# Designing a minibinder for a phage DNA replication protein

A phenylalanine near the start of the target chain offered its aromatic ring to the binder, in a site made of helices, loops and a strand edge. The target was a phage DNA replication protein, a predicted replicative helicase loader, and the binder was a 77-residue minibinder.

Target sequence: MLSNELRRLLFQGESGQKHDAEPLPCLSGDEVLAKAHVPTRYKSCTFDTFHAYSEEHKARKLACESYSKHFNVARYDGVSMVLGGPQKGKTHLATAMLFAVIASGSTGRLIRARRAIAAVVEYGEDALAELANPDLLVLDGLLSHPWDEAGRHAIFELIERRFEEVKPTVITTHLRKATFLRAVGDRIASRLRENGGKFVSFE

Starting binder: MRLKGLAAFFLRVMNYDAVKNSKAVDNEDVPLSEEDAEELRRLYEDFSSGGRSEEALERFEKKFIELFEKYERYRRQ

This is the structural model for those sequences.
């Protein structure tokens, strides 16, 4: 029983026989950028370009690398991650995670939270479906600006939809953990922590 | 009843080195020992890098389930 579930977790993403899967195309840097919608400014934000000089920097990098290396496991239960706090490096590491996930064969997208809010407010279900579709969504800069009710509702619906579809979300925020969790509210906080979601502190 | 948290436990094991040396990463889910984490990672590496043989998988699987159930019982108390 647990053996079968563990094997499903370990072999998730395989379509039965190994040679039955279509080979992934060899993606260029421009193709990776286009499919992820990563701004040109961040196109070189990889794990190799993240300079980890302190023990905290090394721990943050290692946590993000480990998650990305094992993304097929993370997506099995929709295990999300929040990179939060005032220190630099959050968007760099979130972008690096996205590149690694896409390179391993999953779909991914980066979007600034304010732009995601605007899209959901303007286009409703069409925007929700589009943002819920990628295997990984990086929601960058959540709560960098004050919410209004429309914005709060838009993010709630997006996180809820991705939770229902068992799809992980990586969030960056300048807020510290306690402040962030209070600001998003109990329902969103519960969804982000479900099945072992992590908070990586940039304090 | 299906035990929840297999993916979370797996990720916790693979992320152990980041957690053990820093307060930057949440580490309150499971009191996983260093020795257990290193053994599971070694068994997983033997499986994943060694051609994914059934024998290596069974060794990893047995140890993983043993420790997962141990720490699930601990959390329920």
């Amino acid at each position: 029983m647990l053996s079968n579930e563990l094997r499903r977790l370990l072999f998730q993403g395989e379509s039965g026989q190994k040679h039955d899967a279509e080979p992934l195309p060899c993606l260029s840097g421009d193709e990776v950028l286009a499919k992820a919608h990563v701004p040109t400014r961040y196109k070189s934000c990889t794990f190799d370009t993240f300079h980890a000089y302190s023990e905290e920097h090394k721990a943050r990098k290692l946590a993000c690398e480990s998650y990305s290396k094992h993304f097929n496991v993370a997506r099995y239960d929709g295990v999300s991650m929040v990179l939060g706090g005032p220190q630099k490096g959050k968007t760099h590491l979130a972008t690096a995670m996205l590149f690694a996930v896409i390179a391993s064969g999953s779909t991914g997208r980066l979007i600034r939270a304010r732009r995601a809010i605007a899209a959901v407010v303007e286009y409703g279900e069409d925007a929700l479906a589009e943002l819920a579709n990628p295997d990984l969504l990086v929601l960058d800069g959540l709560l960098s600006h004050p919410w209004d009710e429309a914005g709060r509702h838009a993010i709630f619906e997006l996180i809820e939809r991705r939770f229902e579809e068992v799809k992980p979300t990586v969030i960056t925020t300048h807020l510290r953990k306690a402040t962030f969790l209070r600001a998003v509210g109990d329902r969103i906080a519960s969804r982000l922590r479900e099945n072992g979601g992590k908070f990586v502190s940039f304090e | 009843m299906r035990l929840k948290g297999l993916a979370a436990f797996f990720l916790r094991v693979m992320n152990y080195d980041a957690v053990k040396n820093s307060k930057a990463v949440d580490n309150e889910d499971v009191p996983l020992s260093e020795e257990d984490a290193e053994e599971l990672r070694r068994l997983y590496e033997d499986f994943s890098s060694g051609g994914r043989s059934e024998e290596a998988l069974e060794r990893f699987e047995k140890k993983f389930i043993e420790l997962f159930e141990k720490y699930e019982r601990y959390r329920r108390q």

Every structure and outcome here was computed, and none came from a binding measurement. Each candidate was built on the current lead and compared with it, and all replacements were in the binder.

## The helical face and the long loop

The first candidate combined F10→H, R52→Y and I65→V, and predicted affinity decreased sharply. In the starting binder, F10 in helix 1 lay against target L10, H70 and V73. Loop residue R52 touched target F11 and formed a salt bridge with E14, while I65 in helix 3 met target L2 and S3. The candidate could not be placed reliably on the target. Losing hydrophobic packing or the charge pair may have mattered, but no replacement could be singled out.

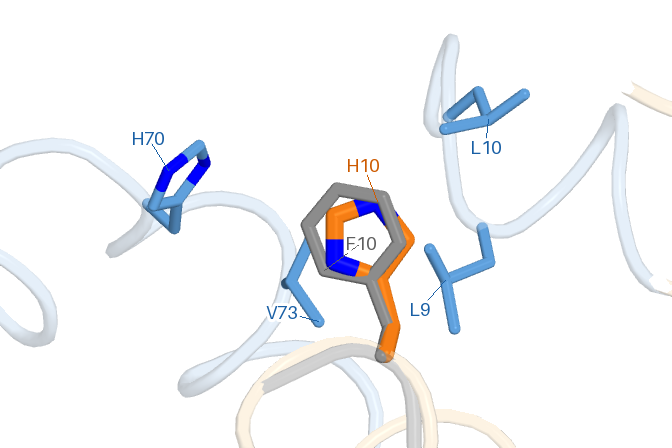
F10→H near target L9, L10, H70 and V73, with the old side chain gray, the new one orange and target residues blue. Each close-up shows one of several predicted models, with close polar atoms joined by dashes; the discussion ignores those that don't recur across predictions.

D26→W, R52→T and F60→M together were expected to reduce affinity greatly. Binder D26, in the long loop after helix 1, had paired with target K177 and hydrogen-bonded to the backbone of F199. Binder F60 in helix 3 had rested on target L10. No dependable pose emerged. Neither tryptophan nor threonine could keep the salt bridge it displaced, which was one possible cause.

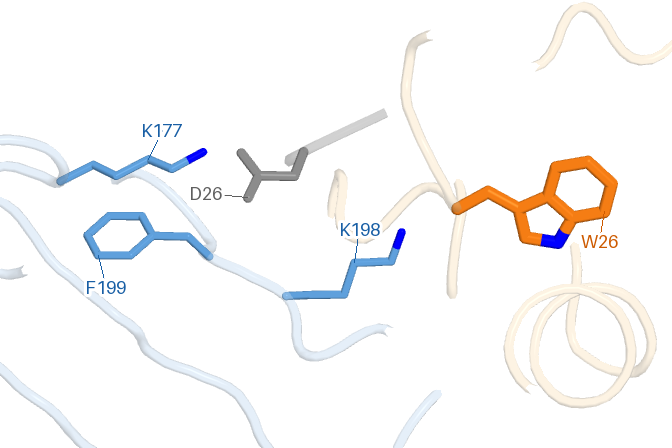
D26→W laid onto the earlier design's pose, beside target K177, K198 and F199.

With A8→S, V30→I and I65→L, predicted affinity stayed about the same. Binder L65 kept target L2 and S3 and added L6. S8 in helix 1 only grazed the target, as alanine had, and loop position 30 still made no lasting contact. Elsewhere, binder N15 lost target S66 and binder A18 lost target A59. The starting design remained the current lead.

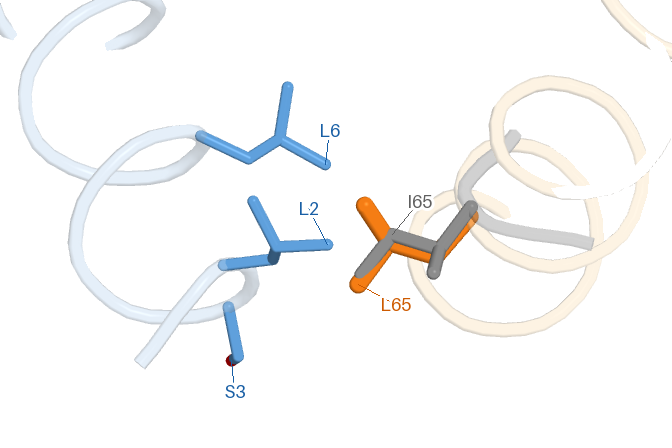
I65→L beside target L2, S3 and L6.

A24→V, alone in the long loop, was expected to make little difference. Valine preserved the backbone hydrogen bond with target S201 and added packing against E56, A59 and R60. Binder N21 and V25 gained target A59 and K198 respectively, while binder A18 lost A59. The added contacts brought no clear benefit, and the candidate was set aside.

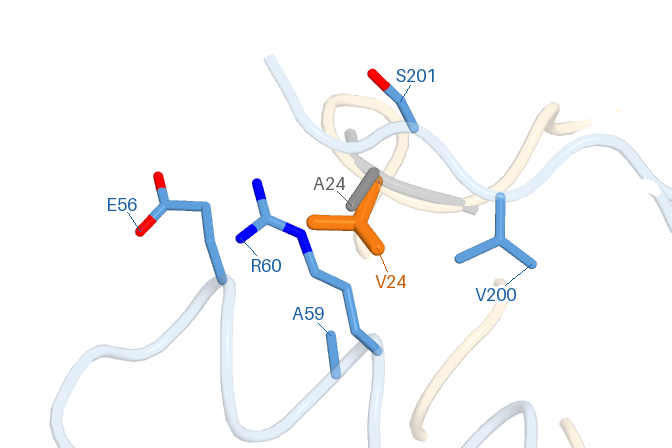
A24→V among target E56, A59, R60, V200 and S201.

The combination of A8→L, S22→H and F68→V was expected to hurt badly. Binder A8 had only brushed target N195 and G196, and loop residue S22 had only brushed target E56 and A59. F68 in helix 3 had covered target L2. Crowding at the small positions or lost aromatic packing could have been responsible, but there was no trustworthy pose to distinguish these explanations.

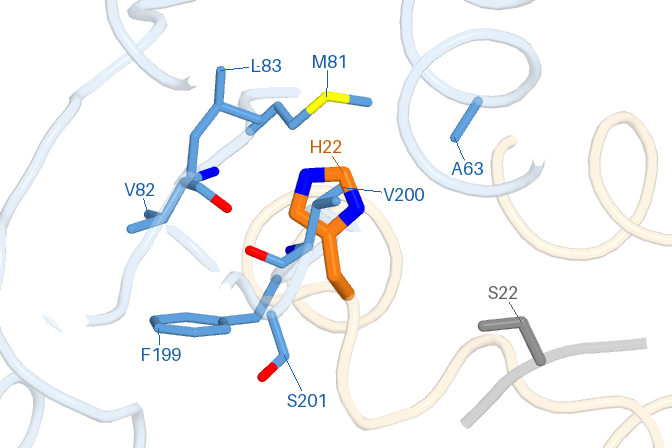
S22→H overlaid on the earlier design's pose, with target residues including A63, M81, F199 and S201.

## Helix 1 and the middle of the site

N15→M in helix 1 was expected to enhance affinity. Asparagine had sat against target A63 and S66, whereas methionine reached Y67 and K198. Its longer, nonpolar side chain probably suited the tyrosine ring and the hydrocarbon stem of the lysine. Although binder D26 lost its packing against target F199, this candidate became the current lead.

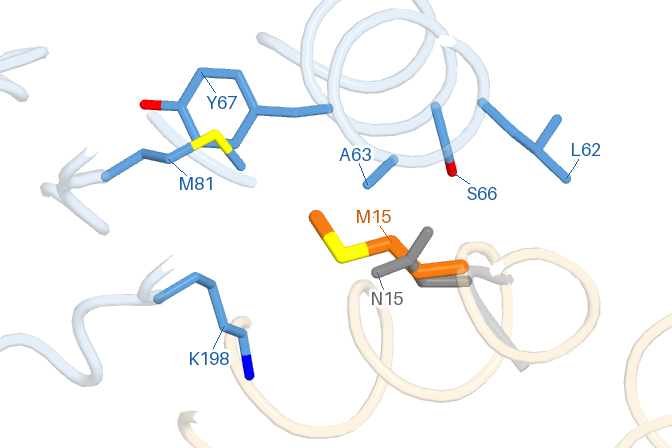
N15→M with target L62, A63, S66, Y67, M81 and K198.

After the single replacement F10→Q, predicted affinity decreased steeply. The phenylalanine had fitted against target L10, H70 and V73, and with glutamine no reliable binding arrangement was found. This largely hydrophobic patch appeared to need the nonpolar ring, a reading also consistent with the earlier candidate carrying the more polar histidine.

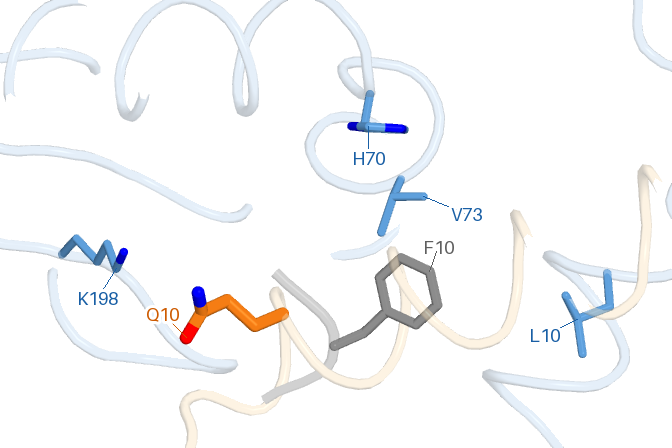
F10→Q near target L10, H70, V73 and K198.

## The far end of helix 3

R73→E left predicted affinity essentially unchanged. Neither side chain held a steady contact with the target, which probably explained why reversing the charge mattered so little. It was not carried forward.

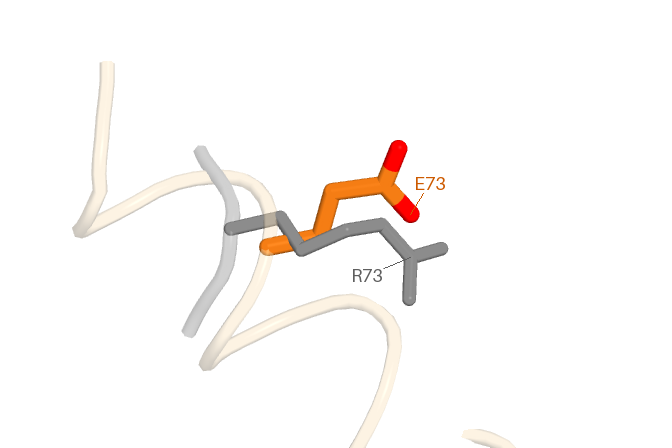
R73→E, with no target residue close enough to be drawn.

E69→M was expected neither to help nor to hurt. Both glutamate and methionine leaned on target L2, so the more hydrophobic side chain found no new partner. The current lead kept E69.

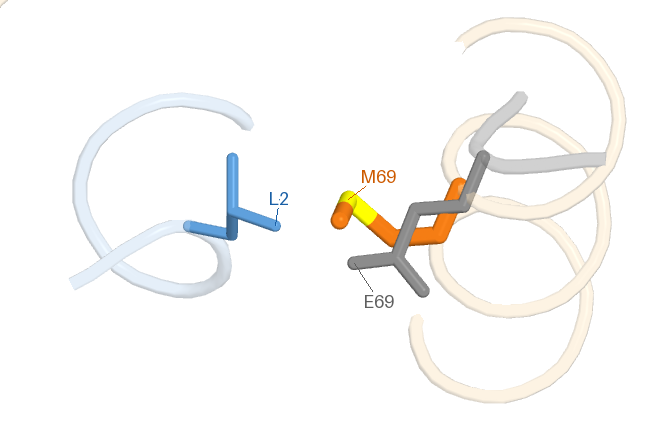
E69→M beside target L2.

## The strand edge and the target's amino terminus

A candidate carrying A24→V, S48→L and I65→M had about the same predicted affinity as the current lead and was not kept. Binder V24 again added target E56, A59 and R60, while position 48 in helix 2 had no stable contact before or after. Position 65 exchanged target L2 and S3 for L6. Binder E61 gained packing against target R7 but lost its hydrogen bond to S3, and binder L3 and Y44 lost target L2 and H70 respectively. Gains and losses may have balanced.

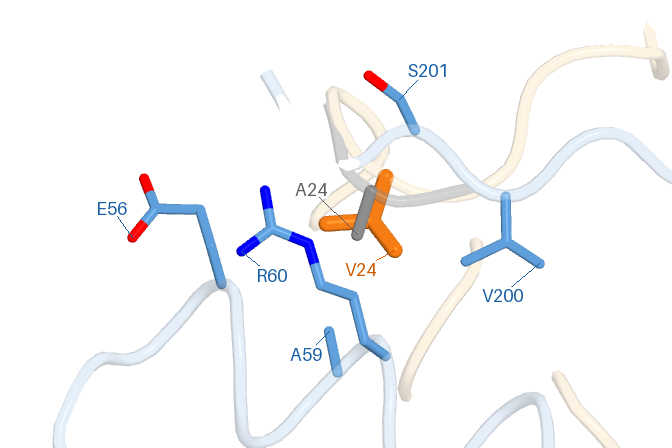
A24→V facing target E56, A59 and R60, with V200 and S201 alongside.

When L3→E accompanied A24→V and S48→L, predicted affinity increased, and all three entered the current lead. In the binder's opening loop, E3 retained leucine's contact with target L2 and added a backbone hydrogen bond to E5. V24 and L48 behaved as before. Binder E61 gained packing against target R7, while binder L11, Y44 and R52 lost packing against target V73, H70 and F11 respectively. The comparison with the preceding candidate hinted at E3, but the two also differed at position 65, so its contribution was not isolated.

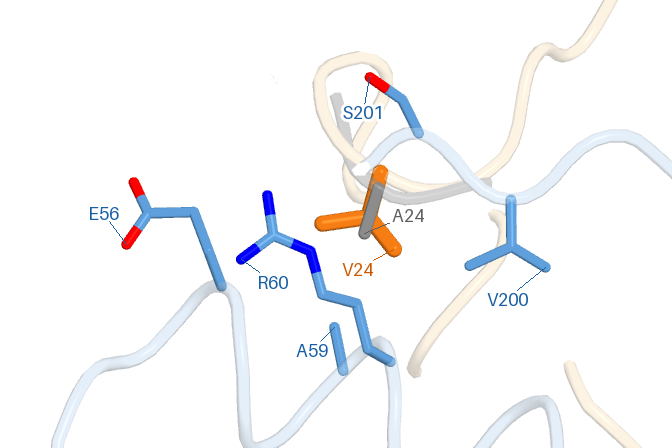
A24→V shown with target E56, A59, R60, V200 and S201.

## Helix 1 and its neighbours

K4→R, L6→E and L57→F were together expected to reduce affinity severely. Binder K4 in the opening loop had formed a salt bridge with target E194. Binder L6 in helix 1 had lain against target L2 and E5, and L57 in helix 3 against target R7 and F11. Glutamate at position 6 might have sacrificed hydrophobic packing and repelled target E5, though the lack of a credible pose left this uncertain.

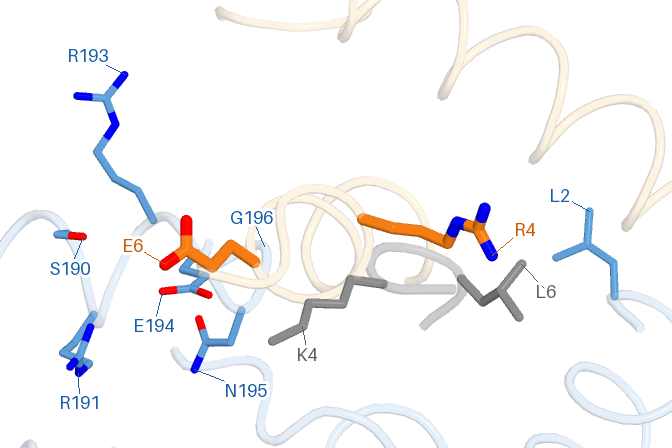
L6→E and K4→R laid onto the earlier design's pose, with target residues including L2, R191, R193 and E194.

For A7→H, F10→D and F64→I, the decrease in predicted affinity was large. Binder A7 in helix 1 had nestled against target V73 and D77, with a backbone hydrogen bond to D77. Binder F64 in helix 3 had touched target L6. The candidate had no well-defined placement. Aspartate presumably suited the hydrophobic patch around position 10 poorly, but the bulkier H7 or smaller I64 could also have contributed.

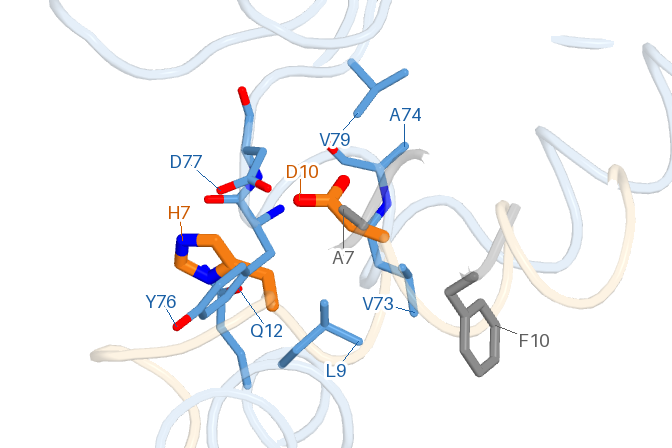
A7→H and F10→D overlaid on the earlier design's pose, with target residues including V73, A74, Y76 and D77.

V19→A, R41→V and Q77→R were jointly expected to help, and the current lead took on all three. In helix 1, A19 settled against target A59, whereas valine had held no steady contact. Positions 41 in helix 2 and 77 at the binder's tail had no lasting target partners in either form. Binder G5 gained a backbone hydrogen bond to target D77, and binder M15 reached target M81. Meanwhile binder A7 lost target V73, and binder A18 lost target L62 and A63. The smaller alanine may have let the helix reseat, but it was not tested alone.

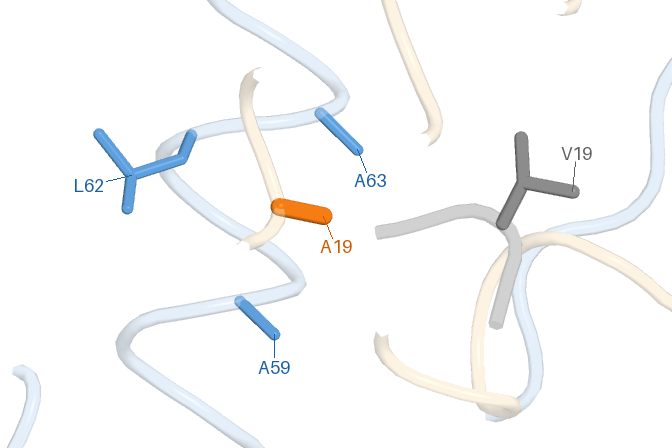
V19→A near target A59, L62 and A63, with the old binder laid onto the new pose.

With L6→F, M15→Y and F47→L, predicted affinity decreased greatly. Binder F6 kept target L6 and added E5. Binder Y15 retained target Y67 but traded M81 and K198 for S66. In helix 2, L47 gave up the contact with target F11 and merely skimmed L10. The binder shifted, losing backbone hydrogen bonds from G5 to target D77 and from A8 to target K198. New contacts, including a salt bridge from binder E28 to target K177, did not compensate. A rigid ring at 15 or the missing ring at 47 could have been the cause.

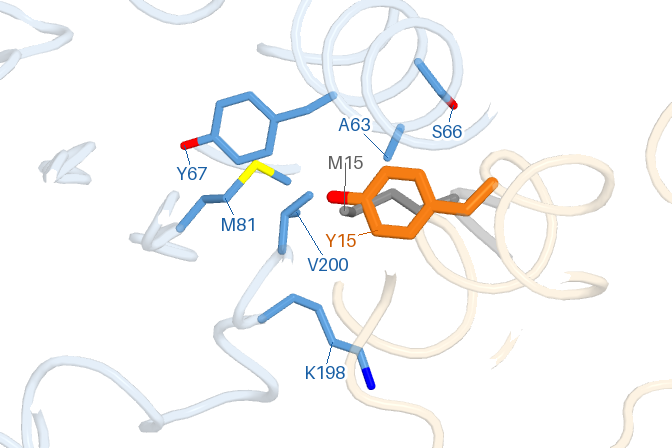
M15→Y among target A63, S66, Y67, M81, K198 and V200.

## The whole interface

The best design carried L3→E, N15→M, V19→A, A24→V, R41→V, S48→L and Q77→R. Its predicted affinity was far higher than that of the starting binder, and its interface was modelled with confidence.

Final binder: MREKGLAAFFLRVMMYDAAKNSKVVDNEDVPLSEEDAEELVRLYEDFLSGGRSEEALERFEKKFIELFEKYERYRRR

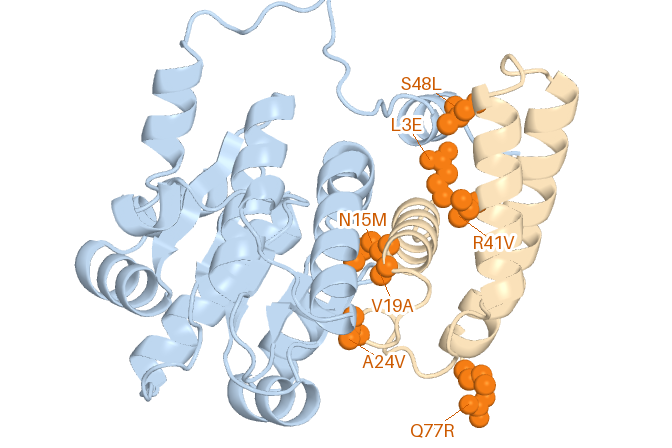
The final complex, with the target pale blue, the binder pale orange and side chains that differ from the start as orange spheres.

The predictions favored a hydrophobic face on binder helix 1. The clearest evidence was for phenylalanine at 10, against target L10, H70 and V73, and flexible, nonpolar methionine at 15, against target Y67, M81 and K198. Binder Y44, F47, L57 and F60 gathered around target F11, suggesting a need for large nonpolar side chains there, although none was tested alone.

Polar contacts framed this core. The backbone of binder G5, A7 and A8 bonded to target D77, and that of V24 paired with target S201. Binder E3 bonded to target S3 and Y76 in the final model, N27 bonded to target K177, and E61 formed a salt bridge with target R7. Glutamate at 3 and a small side chain at 19 were favored only as parts of combinations.

The predictions argued most directly against polar replacements at binder position 10. More tentatively, they disfavored added bulk at 7 and 8, an acid at 6, tyrosine at 15 and removal of the aromatic rings facing the target.